# Mutating an antibody Fv against a Chitinophagaceae cold shock domain-containing protein

Target sequence: MRKGVVSYFNSGKGFGFIEDHENGRRLFVHQSSADLMLQEGLEVFFESERGPKGYTAVHVSGSKPQEIQ

Starting Fv, numbered sequentially along each chain: VH: EVKLDETGGGLVQPGRPMKLSCVASGFSIENIVINWVRQSPEKGLEWVAQIYSEDEDVETYYSDSVKGRFTISRDDSKSSVYLQMNNLRVEDMGIYYCTGYYNRKVYWGQGTSVTVSS VL: DVVMTQTPLSLPVSLGDQASISCRSSQSDPLAIANSYNRWYLQKPGQSPKVLIYKYSNRASGVPDRFSGSGSGTDFTLKISRVEAEDLGVYFCSQDLEHSITFGGGTKLEIK

Predicted complex (target, then binder):
């Protein structure tokens, strides 16, 4: 699970980019892959997934996944 | 200490090959983008090649000026990125840097000099 | 190909002067611009480039506040409010694109 920030979001088309805090790459993200409304500046957790057009952000959430104790 | 160190430069005749190395210290190059950038008085800073890998997938990209002649590669067990330069030309000479982004900070090596001359 | 146009190429100053350097990227695709990342560098003689400013206006750690950046899209500017001797050298702008980097031609800041 990686951390990043929404660096760009087009609310009309429902897509944007997430900047990965570790490596600085920008990953494509679609609103349908997030559990919250995306907007520029939002800090998120995500997973990277290889797709036909390169890497995309999936399982995008506003909070850390819950850990089993 | 986090750093990048280039080696392998020197004098080479036109048409001959040369291999550069970039060694990363203080971090893993897994999931890290590494670029080669060269510098000459005539052209300034010029991007050459990029490598990124995640899991078993490796992506490589090249500027048009070197495509087909240069190959970027990596060896994670040695924390190293390489630039194989074939069929070198006079316009390829300059100082070659490797540069990477790690933990929100940009790092550049000290550079290694490549001279292409008869 | 994306070309980064940097002006001026040479900037002679007296210590204490204000200095201003501009860059413009030829990238025209709105998505490619949105998927980009810009920086300003200073390169002193015998050294590799060091980051001064990133994402138009953010100062890198340890960079004095006399350096400021501004801009949006493909246009961005670096200003030095009062040039000091340690500021002399060559300044570069850059833009990270999806799979490449483009650099400005450089500006030599020197004593007139």
């Amino acid at each position: 699970m990686r951390k990043g920030v929404v660096s760009y979001f087009n609310s009309g088309k429902g897509f944007g980019f997430i900047e990965d805090h570790e490596n600085g790459r920008r990953l494509f993200v679609h609103q349908s892959s997030a559990d919250l409304m995306l907007q520029e500046g939002l800090e998120v957790f995500f997973e990277s997934e290889r797709g036909p057009k390169g890497y995309t952000a999936v399982h995008v959430s506003g909070s850390k996944p819950q850990e089993i104790q | 200490e986090v750093k990048l160190d280039e080696t392998g430069g020197g004098l080479v005749q036109p048409g001959r090959p040369m291999k550069l190395s970039c060694v990363a210290s203080g971090f893993s190059i897994e999931n890290i983008v590494i670029n080669w950038v060269r510098q000459s008085p005539e052209k300034g800073l010029e991007w050459v090649a990029q490598i990124y890998s995640e899991d078993e997938d490796v992506e490589t990209y090249y500027s048009d000026s070197v495509k087909g002649r240069f190959t970027i590669s990596r060896d994670d067990s040695k924390s190293s990125v390489y630039l194989q330069m074939n069929n070198l030309r006079v316009e390829d000479m300059g100082i070659y840097y490797c540069t990477g982004y790690y933990n929100r900070k940009v790092y550049w090596g000290q550079g290694t000099s490549v001279t292409v001359s008869s | 190909d994306v070309v980064m146009t940097q002006t001026p190429l040479s900037l002679p100053v007296s210590l204490g002067d204000q200095a201003s350097i501009s860059c413009r990227s030829s990238q025209s695709d709105p998505l490619a611009i949105a998927n980009s990342y810009n920086r300003w560098y200073l390169q002193k003689p015998g050294q590799s480039p060091k980051v001064l400013i990133y994402k138009y206006s953010n100062r890198a750690s340890g960079v004095p506040d006399r350096f400021s950046g501004s801009g949006s899209g493909t246009d961005f500017t670096l200003k030095i409010s009062r040039v000091e001797a340690e500021d002399l050298g060559v300044y570069f702008c850059s833009q990270d694109l999806e799979h490449s980097i483009t650099f400005g031609g450089g500006t030599k800041l020197e004593i007139k």

Every structure and effect on binding here was computed, and none was measured.

## Round 1: VH N103L / VL L31W

What VH N103L / VL L31W did, basically, was sharply reduce predicted binding. VH Asn103 had shared a backbone hydrogen bond with target Glu22, and VL Leu31 had rested on target Phe15. The variant had no reliable pose, leaving the cause unclear.

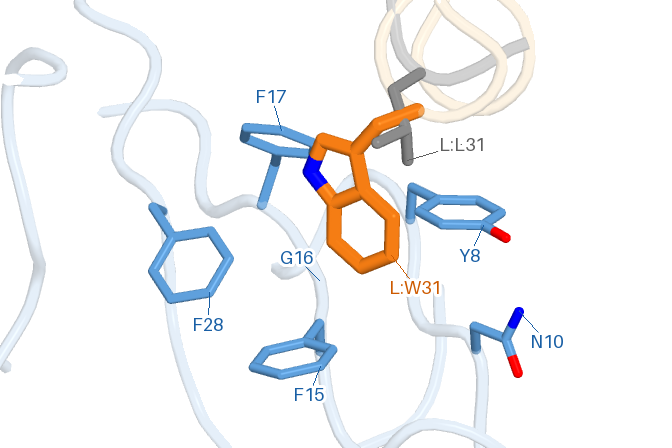
VL L31W near target Tyr8, Phe15 and Phe17, with the old side chain gray, the new one orange and target residues blue. Each close-up shows one of several predicted models, with close polar atoms joined by dashes; the text counts only contacts that most of the models share.

## Round 2: VH Y101K / VL A34I

For the complex, VH Y101K / VL A34I was predicted to be strongly affinity-reducing. VH Tyr101 had covered target Glu22, Asn23 and Gly24, while VL Ala34 sat against target Tyr8 and Phe17. Losing the ring or crowding those aromatics might have hurt, but no dependable pose emerged.

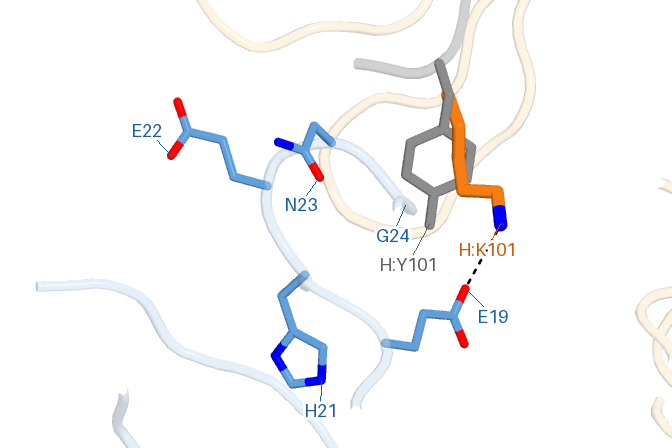
VH Y101K beside target Glu22, Asn23 and Gly24.

## Round 3: VH V33I / VL Y37L

Bearing VH V33I / VL Y37L, the Fv was predicted to bind more strongly, and became the incumbent. VH Ile33 kept valine's contact with target Arg25. VL Leu37 lay against target Arg26 but dropped tyrosine's contact with Glu19, and VL Asp96 gained a backbone hydrogen bond to that arginine. Aliphatic side chains may suit the arginines' hydrocarbon stems.

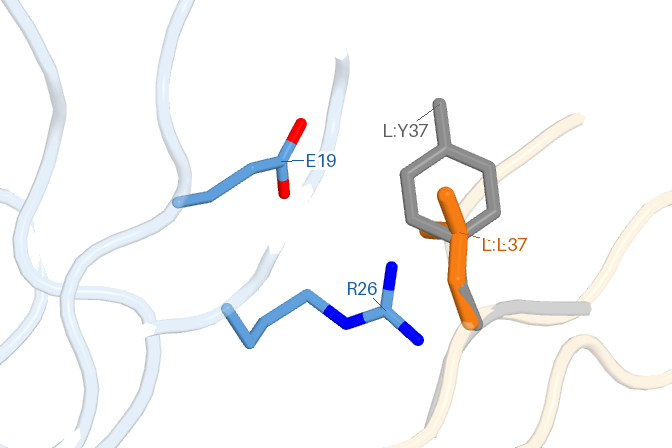
VL Y37L with target Glu19 and Arg26.

## Round 4: VH D57E/R104Y

Between the incumbent and VH D57E/R104Y, the better predicted binder was the incumbent, by far. Lengthening VH Asp57 in CDR-H2 broke its salt bridge to target Arg50, so charge alone apparently wasn't enough. VH Tyr104 still touched and hydrogen-bonded target His21, though without arginine's backbone-to-backbone bond.

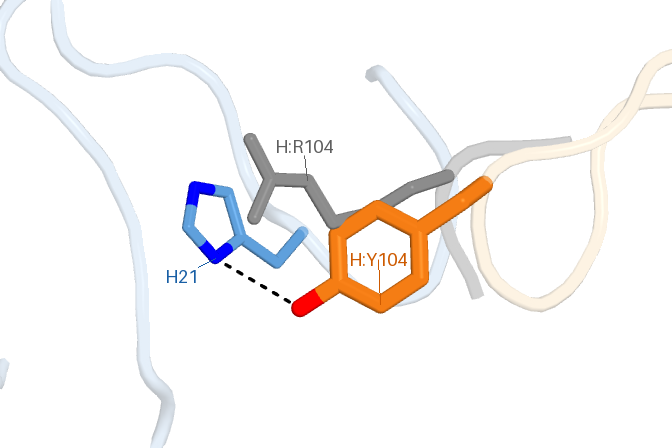
VH R104Y next to target His21.

## Round 5: VH Y52L / VL A34R

VH Y52L / VL A34R basically wrecked predicted binding, and no trustworthy pose remained. VH Tyr52 had leaned on target Arg25 and Tyr55. As in round 2, the small VL Ala34 had been enlarged, hinting at limited room by target Tyr8 and Phe17.

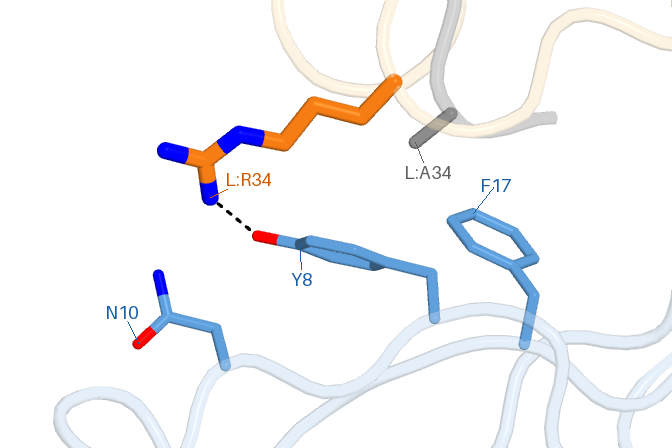
VL A34R near target Tyr8, Asn10 and Phe17.

## Round 6: VH N31D/D57E

VH N31D/D57E was a heavily affinity-reducing change in the model, which couldn't place the variant convincingly. VH Asn31 had made a backbone hydrogen bond to target Asn23, and VH Asp57 had paired with target Arg50. Sharing D57E with round 4 made that mutation a suspect.

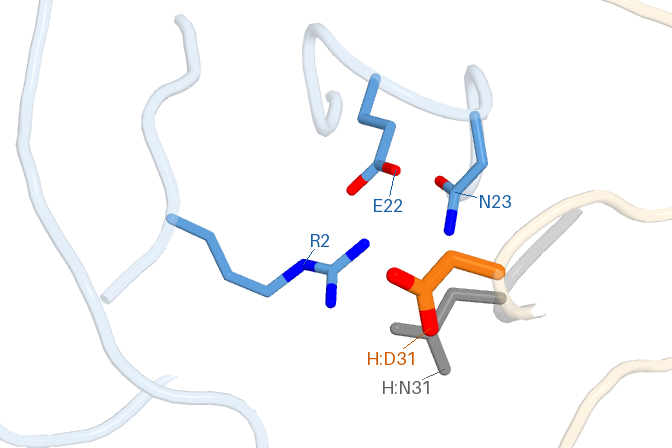
VH N31D, laid onto the earlier design's pose, near target Arg2, Glu22 and Asn23.

## Round 7: VH I32N/D57W

With VH I32N/D57W, the Fv was expected to bind less strongly. VH Ile32 had packed against target Asn23, which asparagine only grazed. VH Trp57 traded the salt bridge with target Arg50 for packing, and VH Asn103 lost its backbone bond to target Glu22.

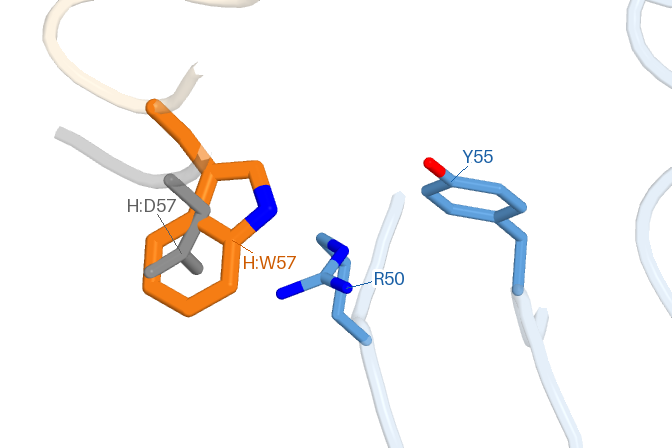
VH D57W with target Arg50 and Tyr55.

## Round 8: VH I32G / VL S36Q

Against VH I32G / VL S36Q, the incumbent was the stronger predicted binder. VH Gly32 hardly reached target Asn23, and VL Gln36, like serine, just brushed target Arg26. Backbone bonds from VH Asn103 to target Glu22 and VL Asp96 to target Arg26 disappeared, perhaps outweighing new contacts elsewhere.

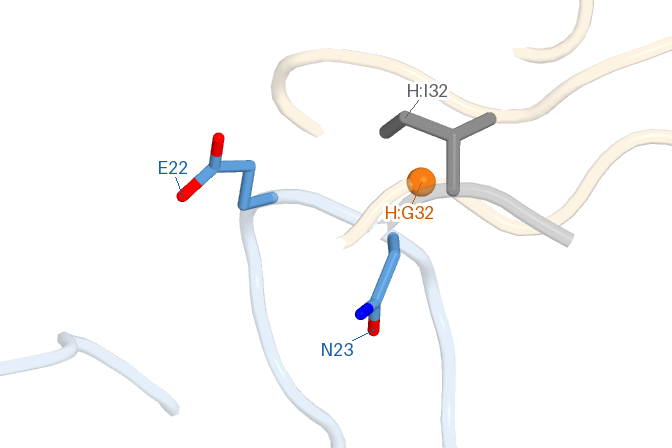
VH I32G beside target Glu22 and Asn23.

## Round 9: VH N31G/D57W

What VH N31G/D57W did was boost predicted binding, and both mutations were carried forward. VH Gly31 kept the backbone bond to target Asn23, which needs no side chain. VH Trp57 again gave up the salt bridge to lie against target Arg50, but now also hydrogen-bonded target Tyr55, as did VH Glu59. An indole suits both jobs, though round 7 showed that D57W didn't guarantee a gain.

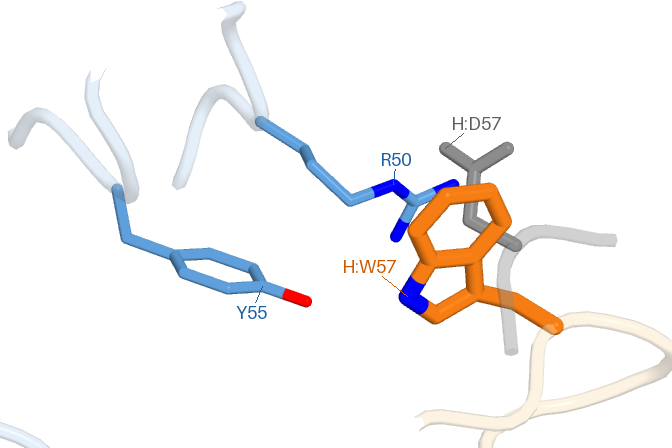
VH D57W alongside target Arg50 and Tyr55.

## Round 10: VH W57I / VL L31E

In the modelled complex, VH W57I / VL L31E was severely affinity-reducing. VH Ile57 still touched target Arg50 but couldn't hydrogen-bond target Tyr55. VL Glu31 put a carboxylate against target Phe15 and Phe17, probably a poor substitute for leucine on such a greasy surface.

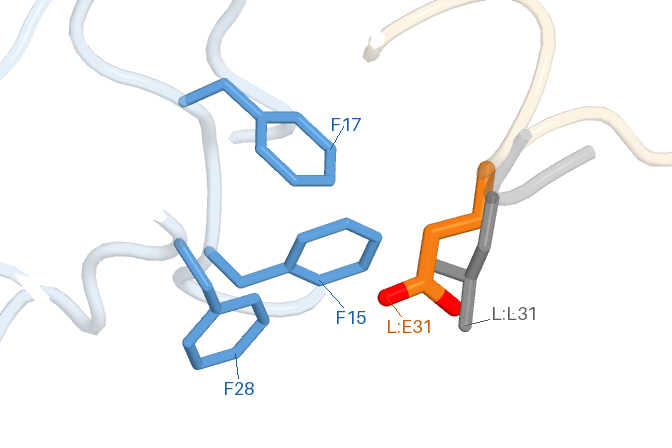
VL L31E against target Phe15, Phe17 and Phe28.

## Round 11: VL N35S/L37F

Carrying VL N35S/L37F, the Fv bound far less strongly in the prediction. Both CDR-L1 positions kept their partners: target Phe17 and Arg26 for Ser35, target Glu19 and Arg26 for Phe37. VL Asp96 swapped its backbone bond to target Arg26 for a salt bridge, while VL Lys55 lost its salt bridge to target Glu19. The bulkier ring may have disturbed this charged cluster.

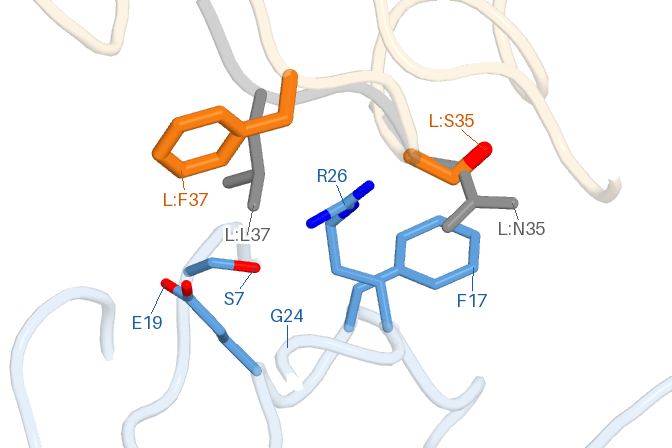
VL L37F and N35S near target Phe17, Glu19 and Arg26.

## Round 12: VH Y52F/Y102F

Of VH Y52F/Y102F and the incumbent, the incumbent was much the better computed binder. VH Phe52 kept target Arg25 and added Tyr55, while VH Phe102 stayed marginal at target Glu22. VH Trp57 lost its hydrogen bond to target Tyr55, but the contacts don't fully explain so large a drop from removing hydroxyls.

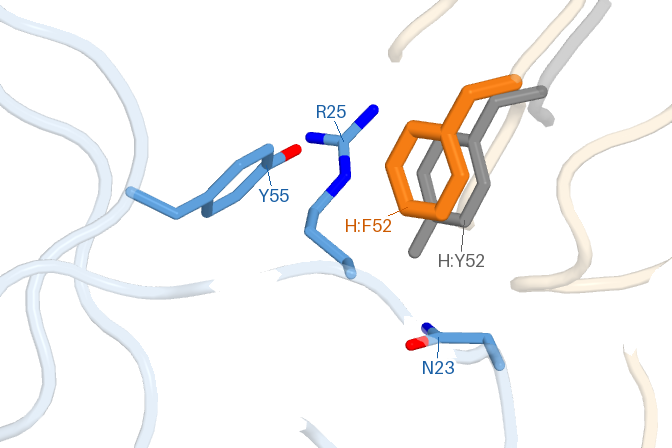
VH Y52F with target Asn23, Arg25 and Tyr55.

## Round 13: VH G31P / VL N35D

VH G31P / VL N35D basically made predicted binding collapse, leaving no credible pose. VH Gly31 and VL Asn35 had made backbone bonds to target Asn23 and Arg26, respectively. Proline could have distorted CDR-H1, or aspartate could have been unwelcome against target Phe17.

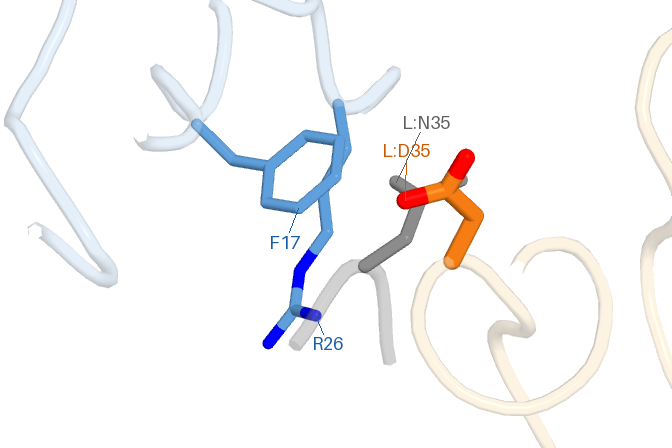
VL N35D near target Phe17 and Arg26.

## Round 14: VH Y52D/E59M

VH Y52D/E59M came out as affinity-reducing in the calculation. VH Asp52 replaced ring packing on target Arg25 with a salt bridge. VH Met59 touched target Arg50 and Tyr55 but gave up glutamate's bonds to Arg25 and Tyr55. VH Trp57 also lost its bond to that tyrosine, and the new ion pairing apparently didn't compensate.

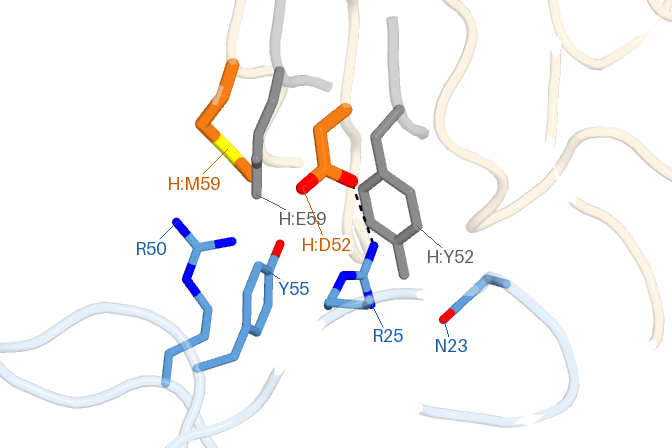
VH E59M and Y52D among target Arg25, Arg50 and Tyr55.

## Round 15: VH I32F/E59A

Bearing VH I32F/E59A, the Fv was predicted to bind much more weakly. VH Phe32 preserved isoleucine's contacts with target Glu22 and Asn23. VH Ala59 had no stable contact, so losing glutamate's hold on target Arg25 and Tyr55 was the likelier cause.

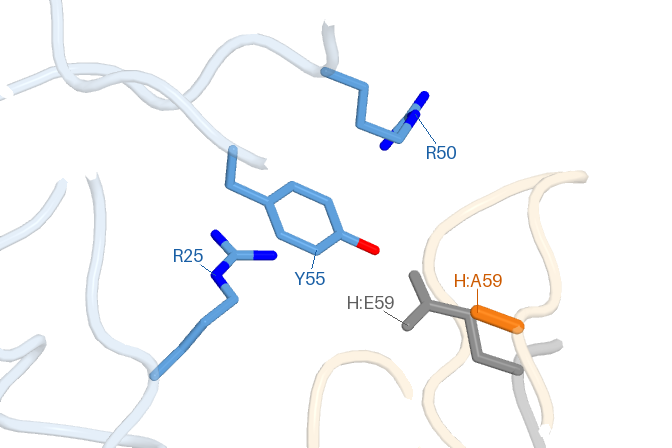
VH E59A near target Arg25, Arg50 and Tyr55.

## Round 16: VH Y52D/R104H

Between VH Y52D/R104H and the incumbent, the prediction heavily favored the incumbent. VH His104 removed arginine's like-charge approach to target Lys3 and stayed on His21, with less hydrogen bonding. VH Asp52 again paired with target Arg25, while VH Glu59 shifted to target Arg50. Both VH Trp57 and Glu59 lost their bonds to target Tyr55, plausibly a costly rearrangement.

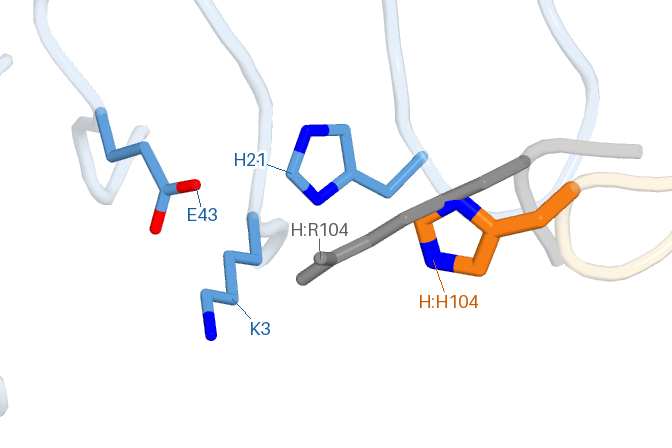
VH R104H with target Lys3, His21 and Glu43.

## Round 17: VH I32K/R104Y

What VH I32K/R104Y did, basically, was raise predicted binding, and it took over as incumbent. VH Lys32 left target Asn23 and formed a salt bridge with Glu22. VH Tyr104 gave up arginine's hydrogen bonds to target His21 but spread over Gly4, Val5, Glu19 and His21, with no positive charge beside Lys3. It hadn't found that broader seat in round 4, so its value probably depended on the surrounding mutations.

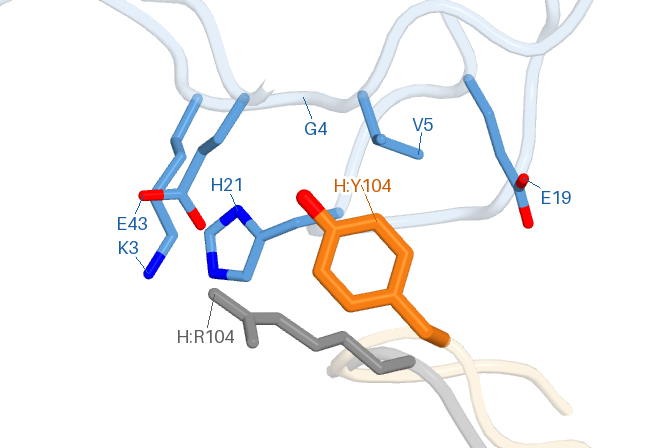
VH R104Y among target Lys3, Gly4, Val5, Glu19 and His21.

## The overall best and what the target wants

The round 17 design was best, with a confidently modelled interface and far better predicted binding than the start. It carried VH N31G/I32K/V33I/D57W/R104Y and VL Y37L.

Final sequence: VH: EVKLDETGGGLVQPGRPMKLSCVASGFSIEGKIINWVRQSPEKGLEWVAQIYSEDEWVETYYSDSVKGRFTISRDDSKSSVYLQMNNLRVEDMGIYYCTGYYNYKVYWGQGTSVTVSS VL: DVVMTQTPLSLPVSLGDQASISCRSSQSDPLAIANSLNRWYLQKPGQSPKVLIYKYSNRASGVPDRFSGSGSGTDFTLKISRVEAEDLGVYFCSQDLEHSITFGGGTKLEIK

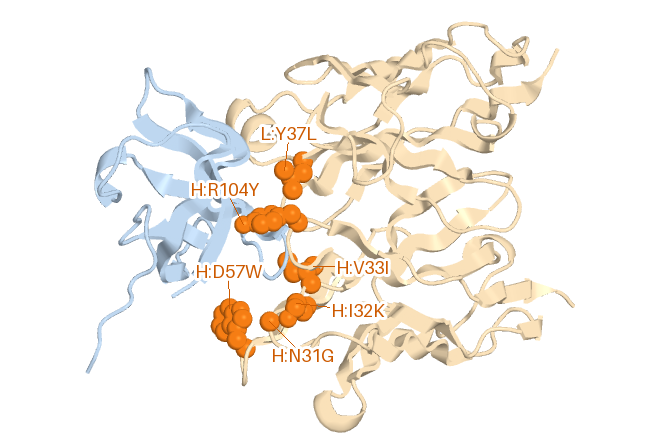
The whole final complex, with the target pale blue, the binder pale orange and side chains that differ from the start as orange spheres.

Mutations always came in pairs, so individual preferences are inferences. Around target Arg25, Arg50 and Tyr55, the predictions favored packing combined with hydrogen bonding: Ile33, Tyr52, Trp57 and the salt-bridging Glu59 in VH. Along target Glu19 to Gly24, they favored VH Gly31 with its backbone bond, a positive Lys32, and aromatic Tyr101 and Tyr104 in CDR-H3.

On the light-chain side, they favored hydrophobic VL Leu31, small Ala34 and neutral Asn35 against the target's Tyr8, Phe15 and Phe17 patch. VL Leu37 lay against target Arg26, and VL Lys55 paired with target Glu19.

The predictions argued against enlarging VL Ala34, putting acids against the aromatic patch, shrinking VH position 32, placing glutamate at VH position 57, or replacing VH Tyr52 or Glu59. An extra salt bridge didn't rescue variants that lost the surrounding bonds.